# Residue swaps in a minibinder against an EAL domain-containing protein

The target is an EAL domain-containing protein from the Telluria group.

Target sequence: MIGNALELGQFELWCQPHVTARDGSVSGVQASVRWRHPERGVLAFPAFADALAAQGLQQVFVLHMVCDALAALRMWEADGFSLALELSVPLPLTPSLAAEIDGLLAQAGVAPQRLVLRESEAAGCCEVSNLLDWLHVCEAGCAHAAGDFIVAPQPMQVLPAALRRWQASYSVMSAADAFS

Starting binder sequence: MSKAQKFAEKIKELLKDEGLSEKDTKKTTALANNKAFEIAGSEEDLDKMMDKAPEIKEKALKEYLEWKAKQ

The two are predicted to dock like this:
């Protein structure tokens, strides 16, 4: 079932950037997998985690997601964005899997610090739902922020356009001198 | 002055008699600029929003004061 979905290209990475509160610049990108299911719509990882484990496909799945992440990092670089990506994965890395991933990084010409694999999303980012939350985060001295007000989670290929819109929005808001 | 700065100055002028601190004025102005940007779609089109500045100021001020009261 899920093995067919991999072959049919039904999985994609979605991402959400994290920005520096001081100046609105992008500090990193968090990515996680979505299943574009033909009947059920777009599913997040919890909806299919058990099926991956039951079919013994977690390692193959992770390798596919890393290849997609590396392709996105190279595409973003070509569009002028040198970004670091944090990818949520469904299992702890064995030494064998880590070695394969290191090989993929080397083959793609991507520096290892540009791709971080985690079981869960990193802490330390202030969540921002609207402009007023953003103003509060700036005053409170949070280092990093993320949330739908900045850029909602979206497919990897549209991130450059989303970041350009954020940069324009930030410039417009900063004209009020509220971010001192 | 950029178009964002021109819009911000218009909003600050409209706020000057509202009894706000300088900090509250700046935050309300940032909110108003963001609302105008969302309607206009670009900084270039903010000139077209100048006629709506009084309405946008009132919406931004109401939203800011309601948020501030909850803090």
């Amino acid at each position: 079932m899920i093995g067919n979905a991999l072959e049919l290209g039904q999985f994609e990475l979605w991402c959400q950037p994290h920005v520096t509160a001081r100046d609105g610049s992008v500090s990193g990108v968090q990515a996680s997998v979505r299943w574009r299911h033909p009947e059920r719509g777009v599913l997040a990882f919890p909806a299919f985690a058990d099926a991956l484990a039951a079919q013994g496909l977690q390692q193959v799945f992770v390798l596919h997601m890393v290849c997609d992440a590396l392709a996105a990092l190279r595409m973003w670089e070509a569009d002028g964005f040198s970004l670091a990506l944090e990818l949520s994965v469904p299992l702890p890395l064995t030494p064998s899997l880590a070695a394969e991933i290191d090989g993929l990084l080397a083959q793609a010409g991507v520096a290892p610090q540009r791709l971080v694999l985690r079981e869960s999303e990193a802490a330390g980012c202030c969540e921002v739902s609207n402009l007023l939350d953003w103003l509060h985060v700036c005053e409170a001295g949070c280092a990093h922020a993320a949330g739908d007000f900045i850029v909602a989670p979206q497919p990897m290929q549209v991130l450059p356009a989303a970041l350009r819109r954020w940069q324009a929005s930030y410039s417009v808001m900063s004209a009020a001198d509220a971010f001192s | 002055m950029s178009k964002a700065q021109k819009f911000a100055e218009k909003i600050k002028e409209l706020l000057k008699d509202e009894g706000l601190s300088e900090k509250d004025t700046k935050k309300t102005t940032a909110l108003a600029n963001n609302k105008a940007f969302e309607i206009a779609g670009s900084e270039e089109d903010l000139d077209k929003m100048m006629d709506k500045a009084p309405e946008i100021k009132e919406k931004a001020l109401k939203e800011y004061l309601e948020w501030k009261a909850k803090q």

All structures and binding outcomes here are predictions from modeled complexes, not measurements.

1. Assuming the binder acquires T29V, the complex is predicted to be less stable. Threonine and valine at this helix 2 position both rest against target A176, so trading the hydroxyl for a methyl adds no new partner. Meanwhile, binder K26 loses its packing against target loop residues D177 and A178, which may account for the cost. The starting design remains the incumbent.

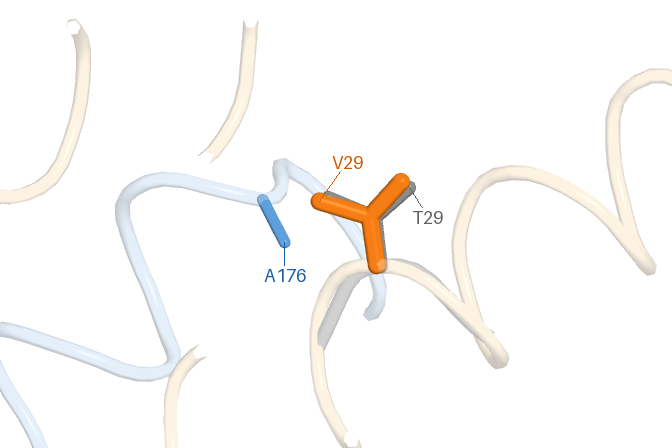
T29V beside target A176, with the old side chain in gray, the new one in orange and the target's residues in blue. These views use one predicted model apiece and draw its polar contacts as dashes; the text goes by what most predictions agree on, which may be fewer bonds.

2. Computed for Q5I/F37L: much weaker binding. In helix 1, I5 settles against target A175, which glutamine only grazed. In helix 2, F37 spanned target A168, S169 and V172, but the smaller leucine no longer reaches A168. Binder K26, N34 and L46 also lose packing. Losing the broad ring is a plausible cause, although this mutant cannot separate the swaps.

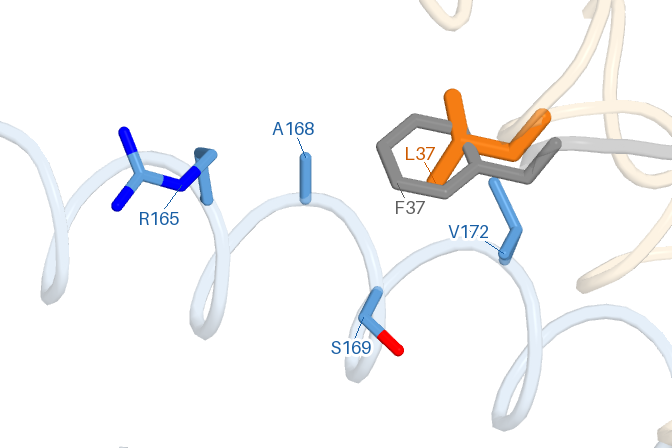
F37L with target R165, A168, S169 and V172.

3. Where A4V/N34F is made, predicted affinity drops sharply. Binder position 4, in helix 1, moves from target V172 to A175. In helix 2, F34 keeps asparagine's partners, target L131 and M173, and adds F149. However, binder K12 loses its hydrogen bond to the target A176 backbone, and binder K26 and K27 lose some packing. Either larger side chain could be disturbing the fit.

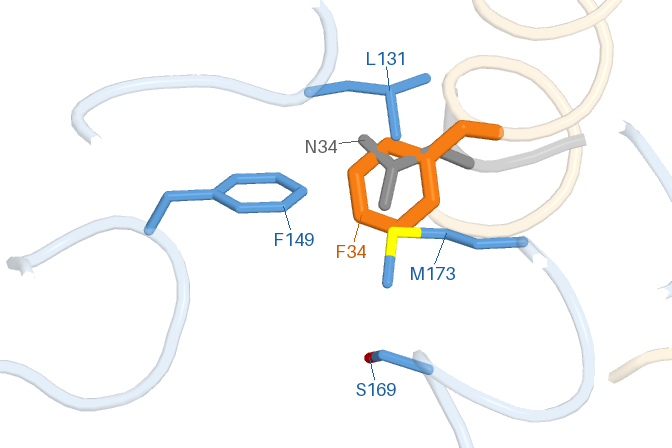
N34F with target L131, F149, S169 and M173.

4. Summary for D45E: a predicted improvement. Neither residue at this helix 3 position makes steady contact with the target, so the contacts do not explain the gain. Glutamate keeps the charge and generally suits helices better than aspartate, so it may steady the binder itself. This mutant becomes the incumbent.

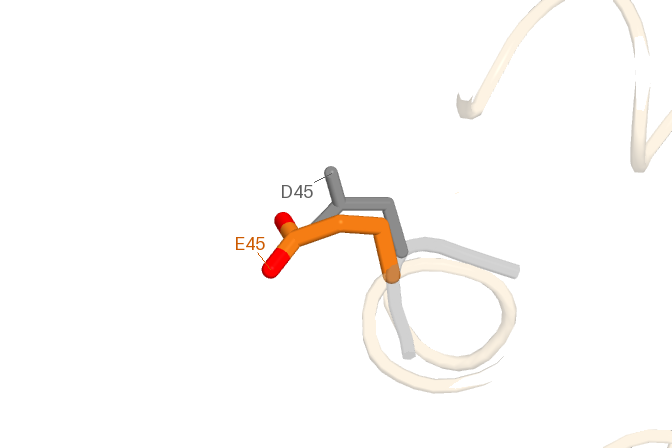
D45E, with no target residue close enough to be drawn.

5. Change: A4Y. Expected effect on the binder's hold: much looser. Alanine sat against target V172, whereas tyrosine lies on A175, A176 and F179, and the whole binder shifts. New contacts form, but binder K26 loses its salt bridge to target D177 and binder K12 its hydrogen bond. Both enlargements of position 4 give up V172, suggesting that the original fit needs a small residue here.

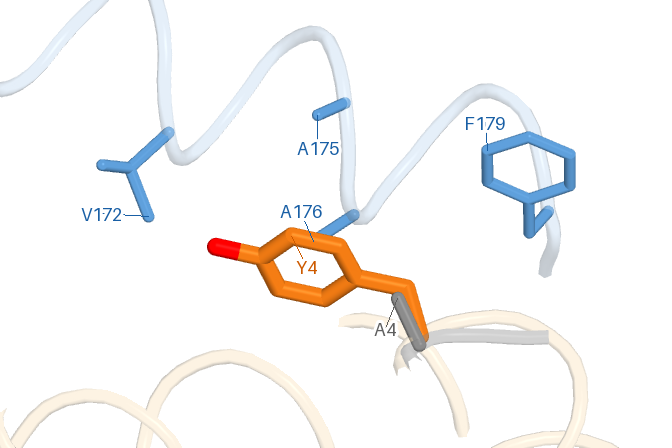
A4Y with target V172, A175, A176 and F179, the old binder laid onto the new pose.

6. With Y64W in the binder, the modeled complex is less stable. Tyrosine in helix 3 leans on target L132. Tryptophan keeps that contact and reaches L135, while binder W67 gains packing against target H136. These additions do not explain the decline, and they show that touching more of the target need not help. The incumbent keeps Y64.

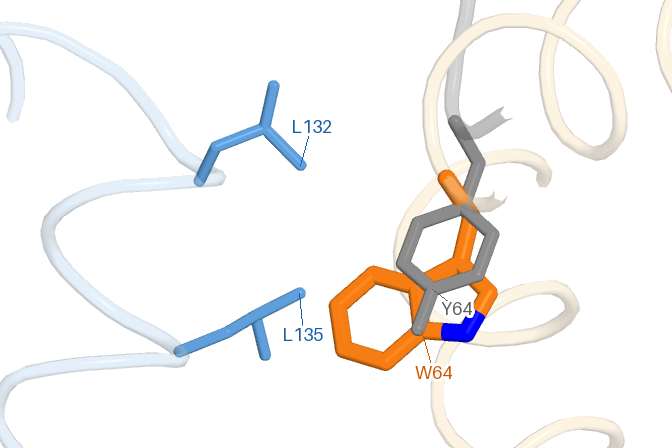
Y64W with target L132 and L135.

7. Computed for K12E: essentially unaltered binding. The helix 1 lysine donates a hydrogen bond to the backbone of target A176, while glutamate only brushes that residue. Since even a charge reversal is tolerated, this bond seems to contribute little, and its loss probably does not explain mutants 3 and 5. The incumbent is unchanged.

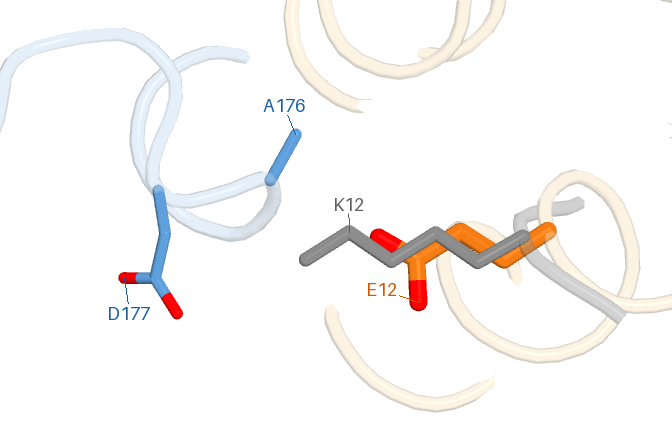
K12E with target A176 and D177.

8. Where N34Q is made, predicted affinity climbs. Glutamine packs against target L131 and M173, just as asparagine did, and farther away binder W67 gains a hydrogen bond to target D133 and contact with H136. The extra methylene may fit these nonpolar neighbors more comfortably, and glutamine is also the better helix former. The new incumbent carries D45E/N34Q.

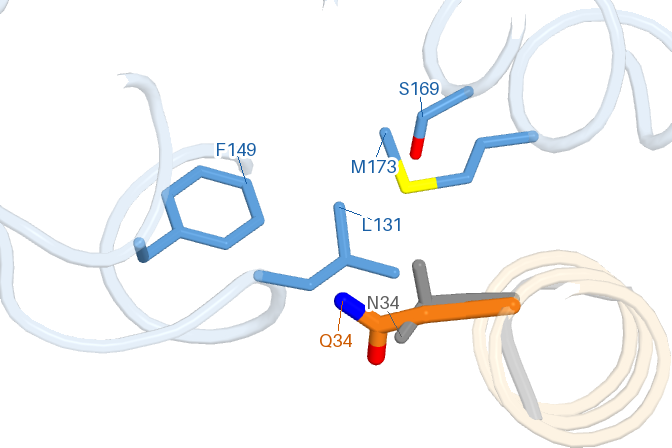
N34Q with target L131, F149, S169 and M173.

9. Summary for K12I/F37A: a large predicted setback. Binder I12 trades the hydrogen bond for packing on target F179. Binder A37 leaves target A168 and S169 and scarcely reaches V172, and binder K26 comes away from target D177 and A178. Because position 12 tolerated glutamate, removal of the ring is the likelier cause, though isoleucine could do harm of its own.

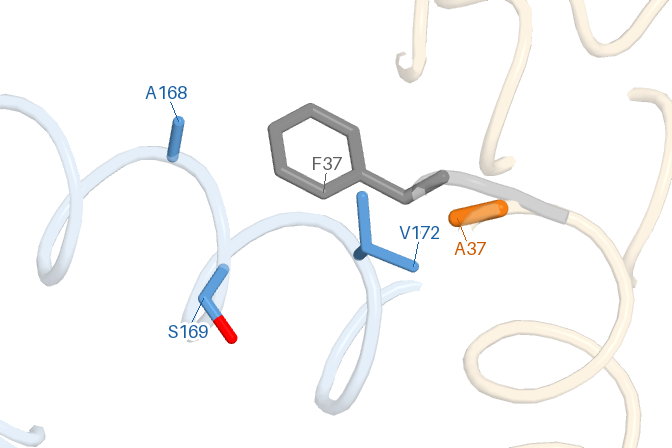
F37A with target A168, S169 and V172.

10. Change: L31G/E43Q. Expected effect on the binder's hold: neither tighter nor looser. In helix 2, L31 covered target L131 and L132, while glycine only skims L131. In helix 3, Q43 keeps glutamate's contact with target V172 and adds A168. Elsewhere, binder A30 and Q34 gain packing and binder Y64 loses it. Either both swaps matter little or their effects cancel, and neither is kept.

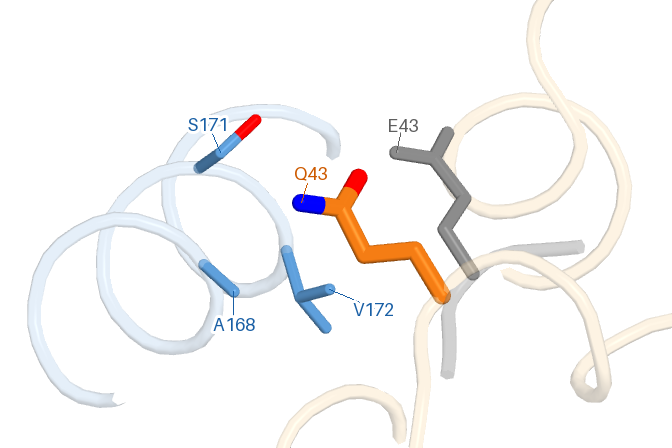
E43Q with target A168, S171 and V172.

11. Assuming the binder takes on K26I/A30V, both in helix 2, the complex is predicted to be less stable. Binder V30 presses against target L135, M173 and A176, where alanine made only glancing contacts. I26 still touches target D177, but gives up A178 and cannot form lysine's salt bridge. Binder L31 and Y64 also leave target L132. The lost charge pair may outweigh the added packing, but valine's own effect is unresolved.

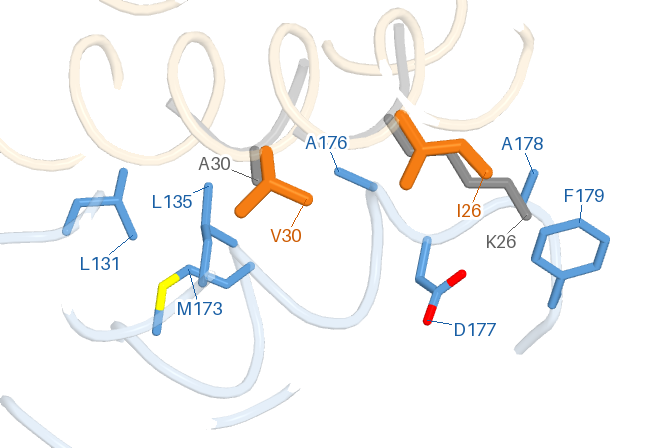
K26I/A30V with target L131, L135, M173, A176, D177, A178 and F179.

12. Computed for K27H/Q34N: far weaker binding. In helix 2, histidine retains lysine's contact with target L135, but the salt bridge to target E139 becomes a hydrogen bond. Binder N34 bonds to target S169 instead of packing on L131 and M173. Reversing the gain of mutant 8 probably costs something, and replacing lysine with the mostly uncharged histidine may add to it.

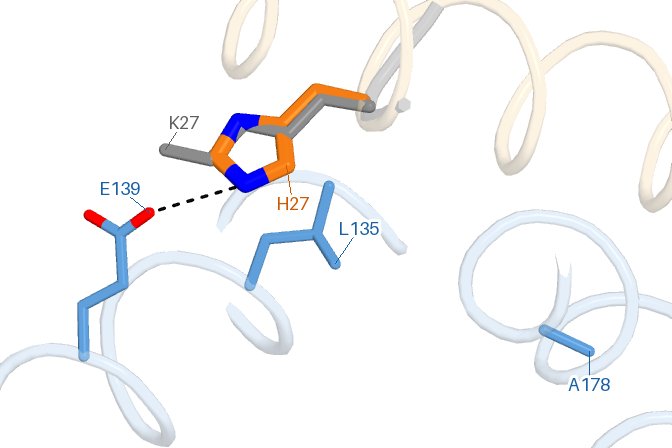
K27H with target L135, E139 and A178.

13. Where K27S/L46K is made, predicted affinity falls steeply. No reliable pose emerges, so the new contacts are unknown. Serine lacks the length and charge that binder K27 used to engage target L135 and E139. In helix 3, lysine puts a charge where leucine met the nonpolar target V172. Either swap could be responsible.

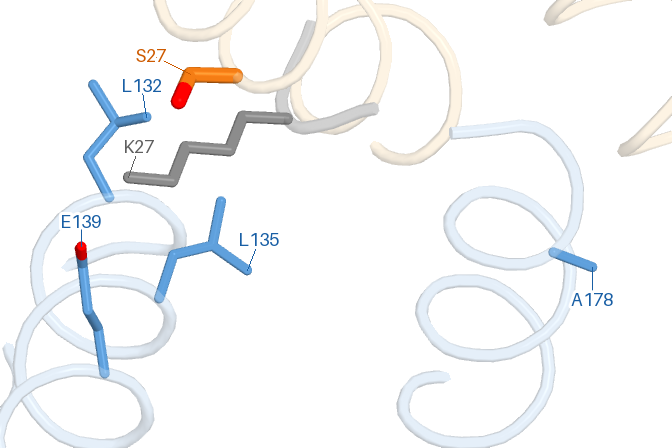
K27S with target L132, L135, E139 and A178, in an uncertain pose.

14. Summary for K26V: a predicted setback. Lysine lay along target D177 and A178 and paired with the aspartate's charge, whereas the short valine hardly reaches A176 and D177. This single swap agrees with mutant 11 and suggests that the target loop favors a long, positive side chain.

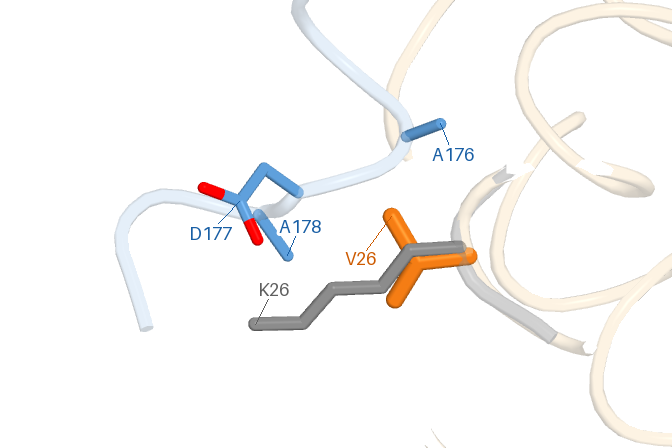
K26V with target A176, D177 and A178.

15. Change: F37M. Expected effect on the binder's hold: much looser. Methionine keeps target V172 but loses A168 and S169. This swap isolates position 37 and supports the suspicion raised by mutants 2 and 9. Hydrophobicity alone seems insufficient, probably because covering this stretch of target helix takes a broad, flat ring. The incumbent is still D45E/N34Q.

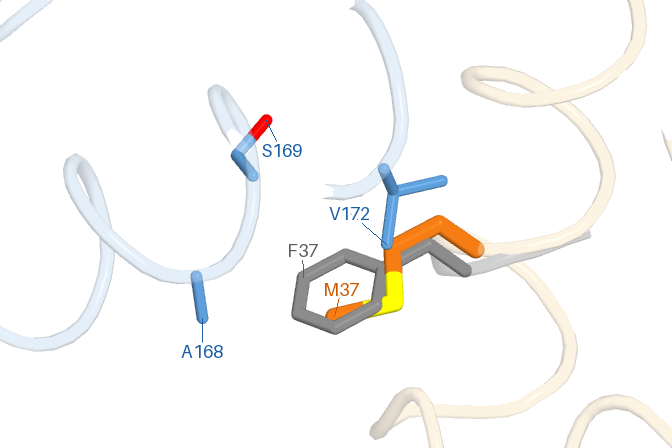
F37M with target A168, S169 and V172.

16. Given N33L/W67Y, the modeled complex is more stable. In helix 2, N33 touched target V172 and hydrogen-bonded to its backbone. Leucine forgoes that bond but nestles among V172, M173, A175 and A176, all nonpolar, and binder A8 now meets target A175. In helix 3, Y67 keeps target L132 but drops tryptophan's contacts with H136 and D133. The leucine is an appealing explanation, but neither swap is tested alone. Both join the incumbent.

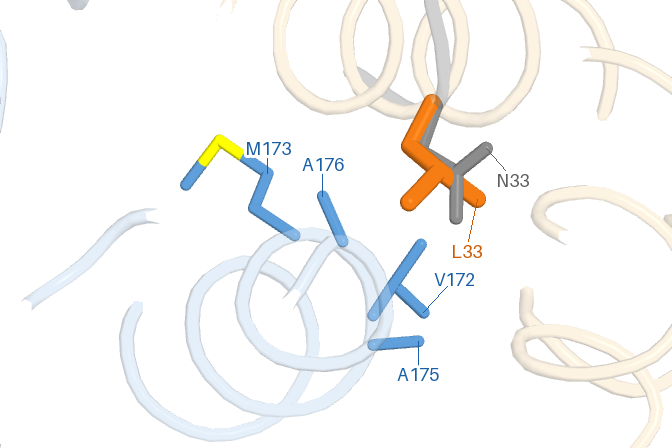
N33L with target V172, M173, A175 and A176.

The best design overall is N33L/Q34/E45/Y67 in its changed positions, the sum of N33L/N34Q/D45E/W67Y. It is predicted to bind far better than the starting design, and its interface is modeled with confidence.

Final binder sequence: MSKAQKFAEKIKELLKDEGLSEKDTKKTTALALQKAFEIAGSEEELDKMMDKAPEIKEKALKEYLEYKAKQ

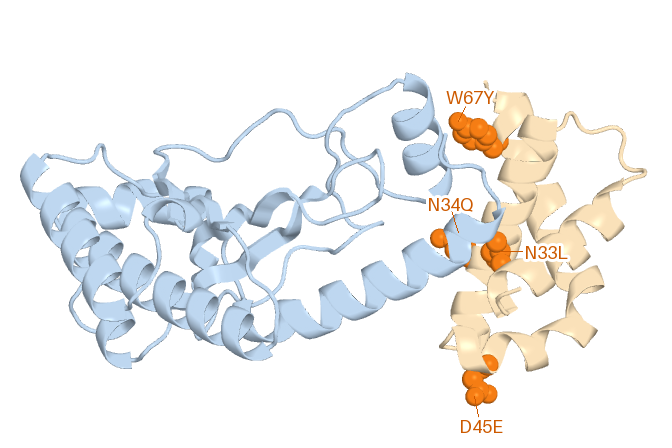
The whole final complex, with the target in pale blue, the binder in pale orange and the side chains that differ from the start as orange spheres.

The predictions favor a binder that covers the largely nonpolar target helix from A168 to A176. The clearest preference is for phenylalanine at binder position 37, across target A168, S169 and V172. A small alanine suits position 4, and the best design also brings L33 and L46 against target V172. Glutamine is preferred to asparagine at position 34, beside target L131 and M173, while binder Y64 and Y67 cover target L132.

Around this core, the predictions favor lysine at binder position 26 for target D177 and, less certainly, at position 27 for target E139. Glutamate is preferred at position 45, away from the interface. Binder position 12 tolerates glutamate, and L31G/E43Q is tolerated as a pair.

The models argue against replacing binder F37 with a nonaromatic residue, enlarging A4, removing the charges of K26 or K27, and making T29V or Y64W. Extra contacts alone are a poor guide, since several mutants add them and are still predicted to bind more weakly.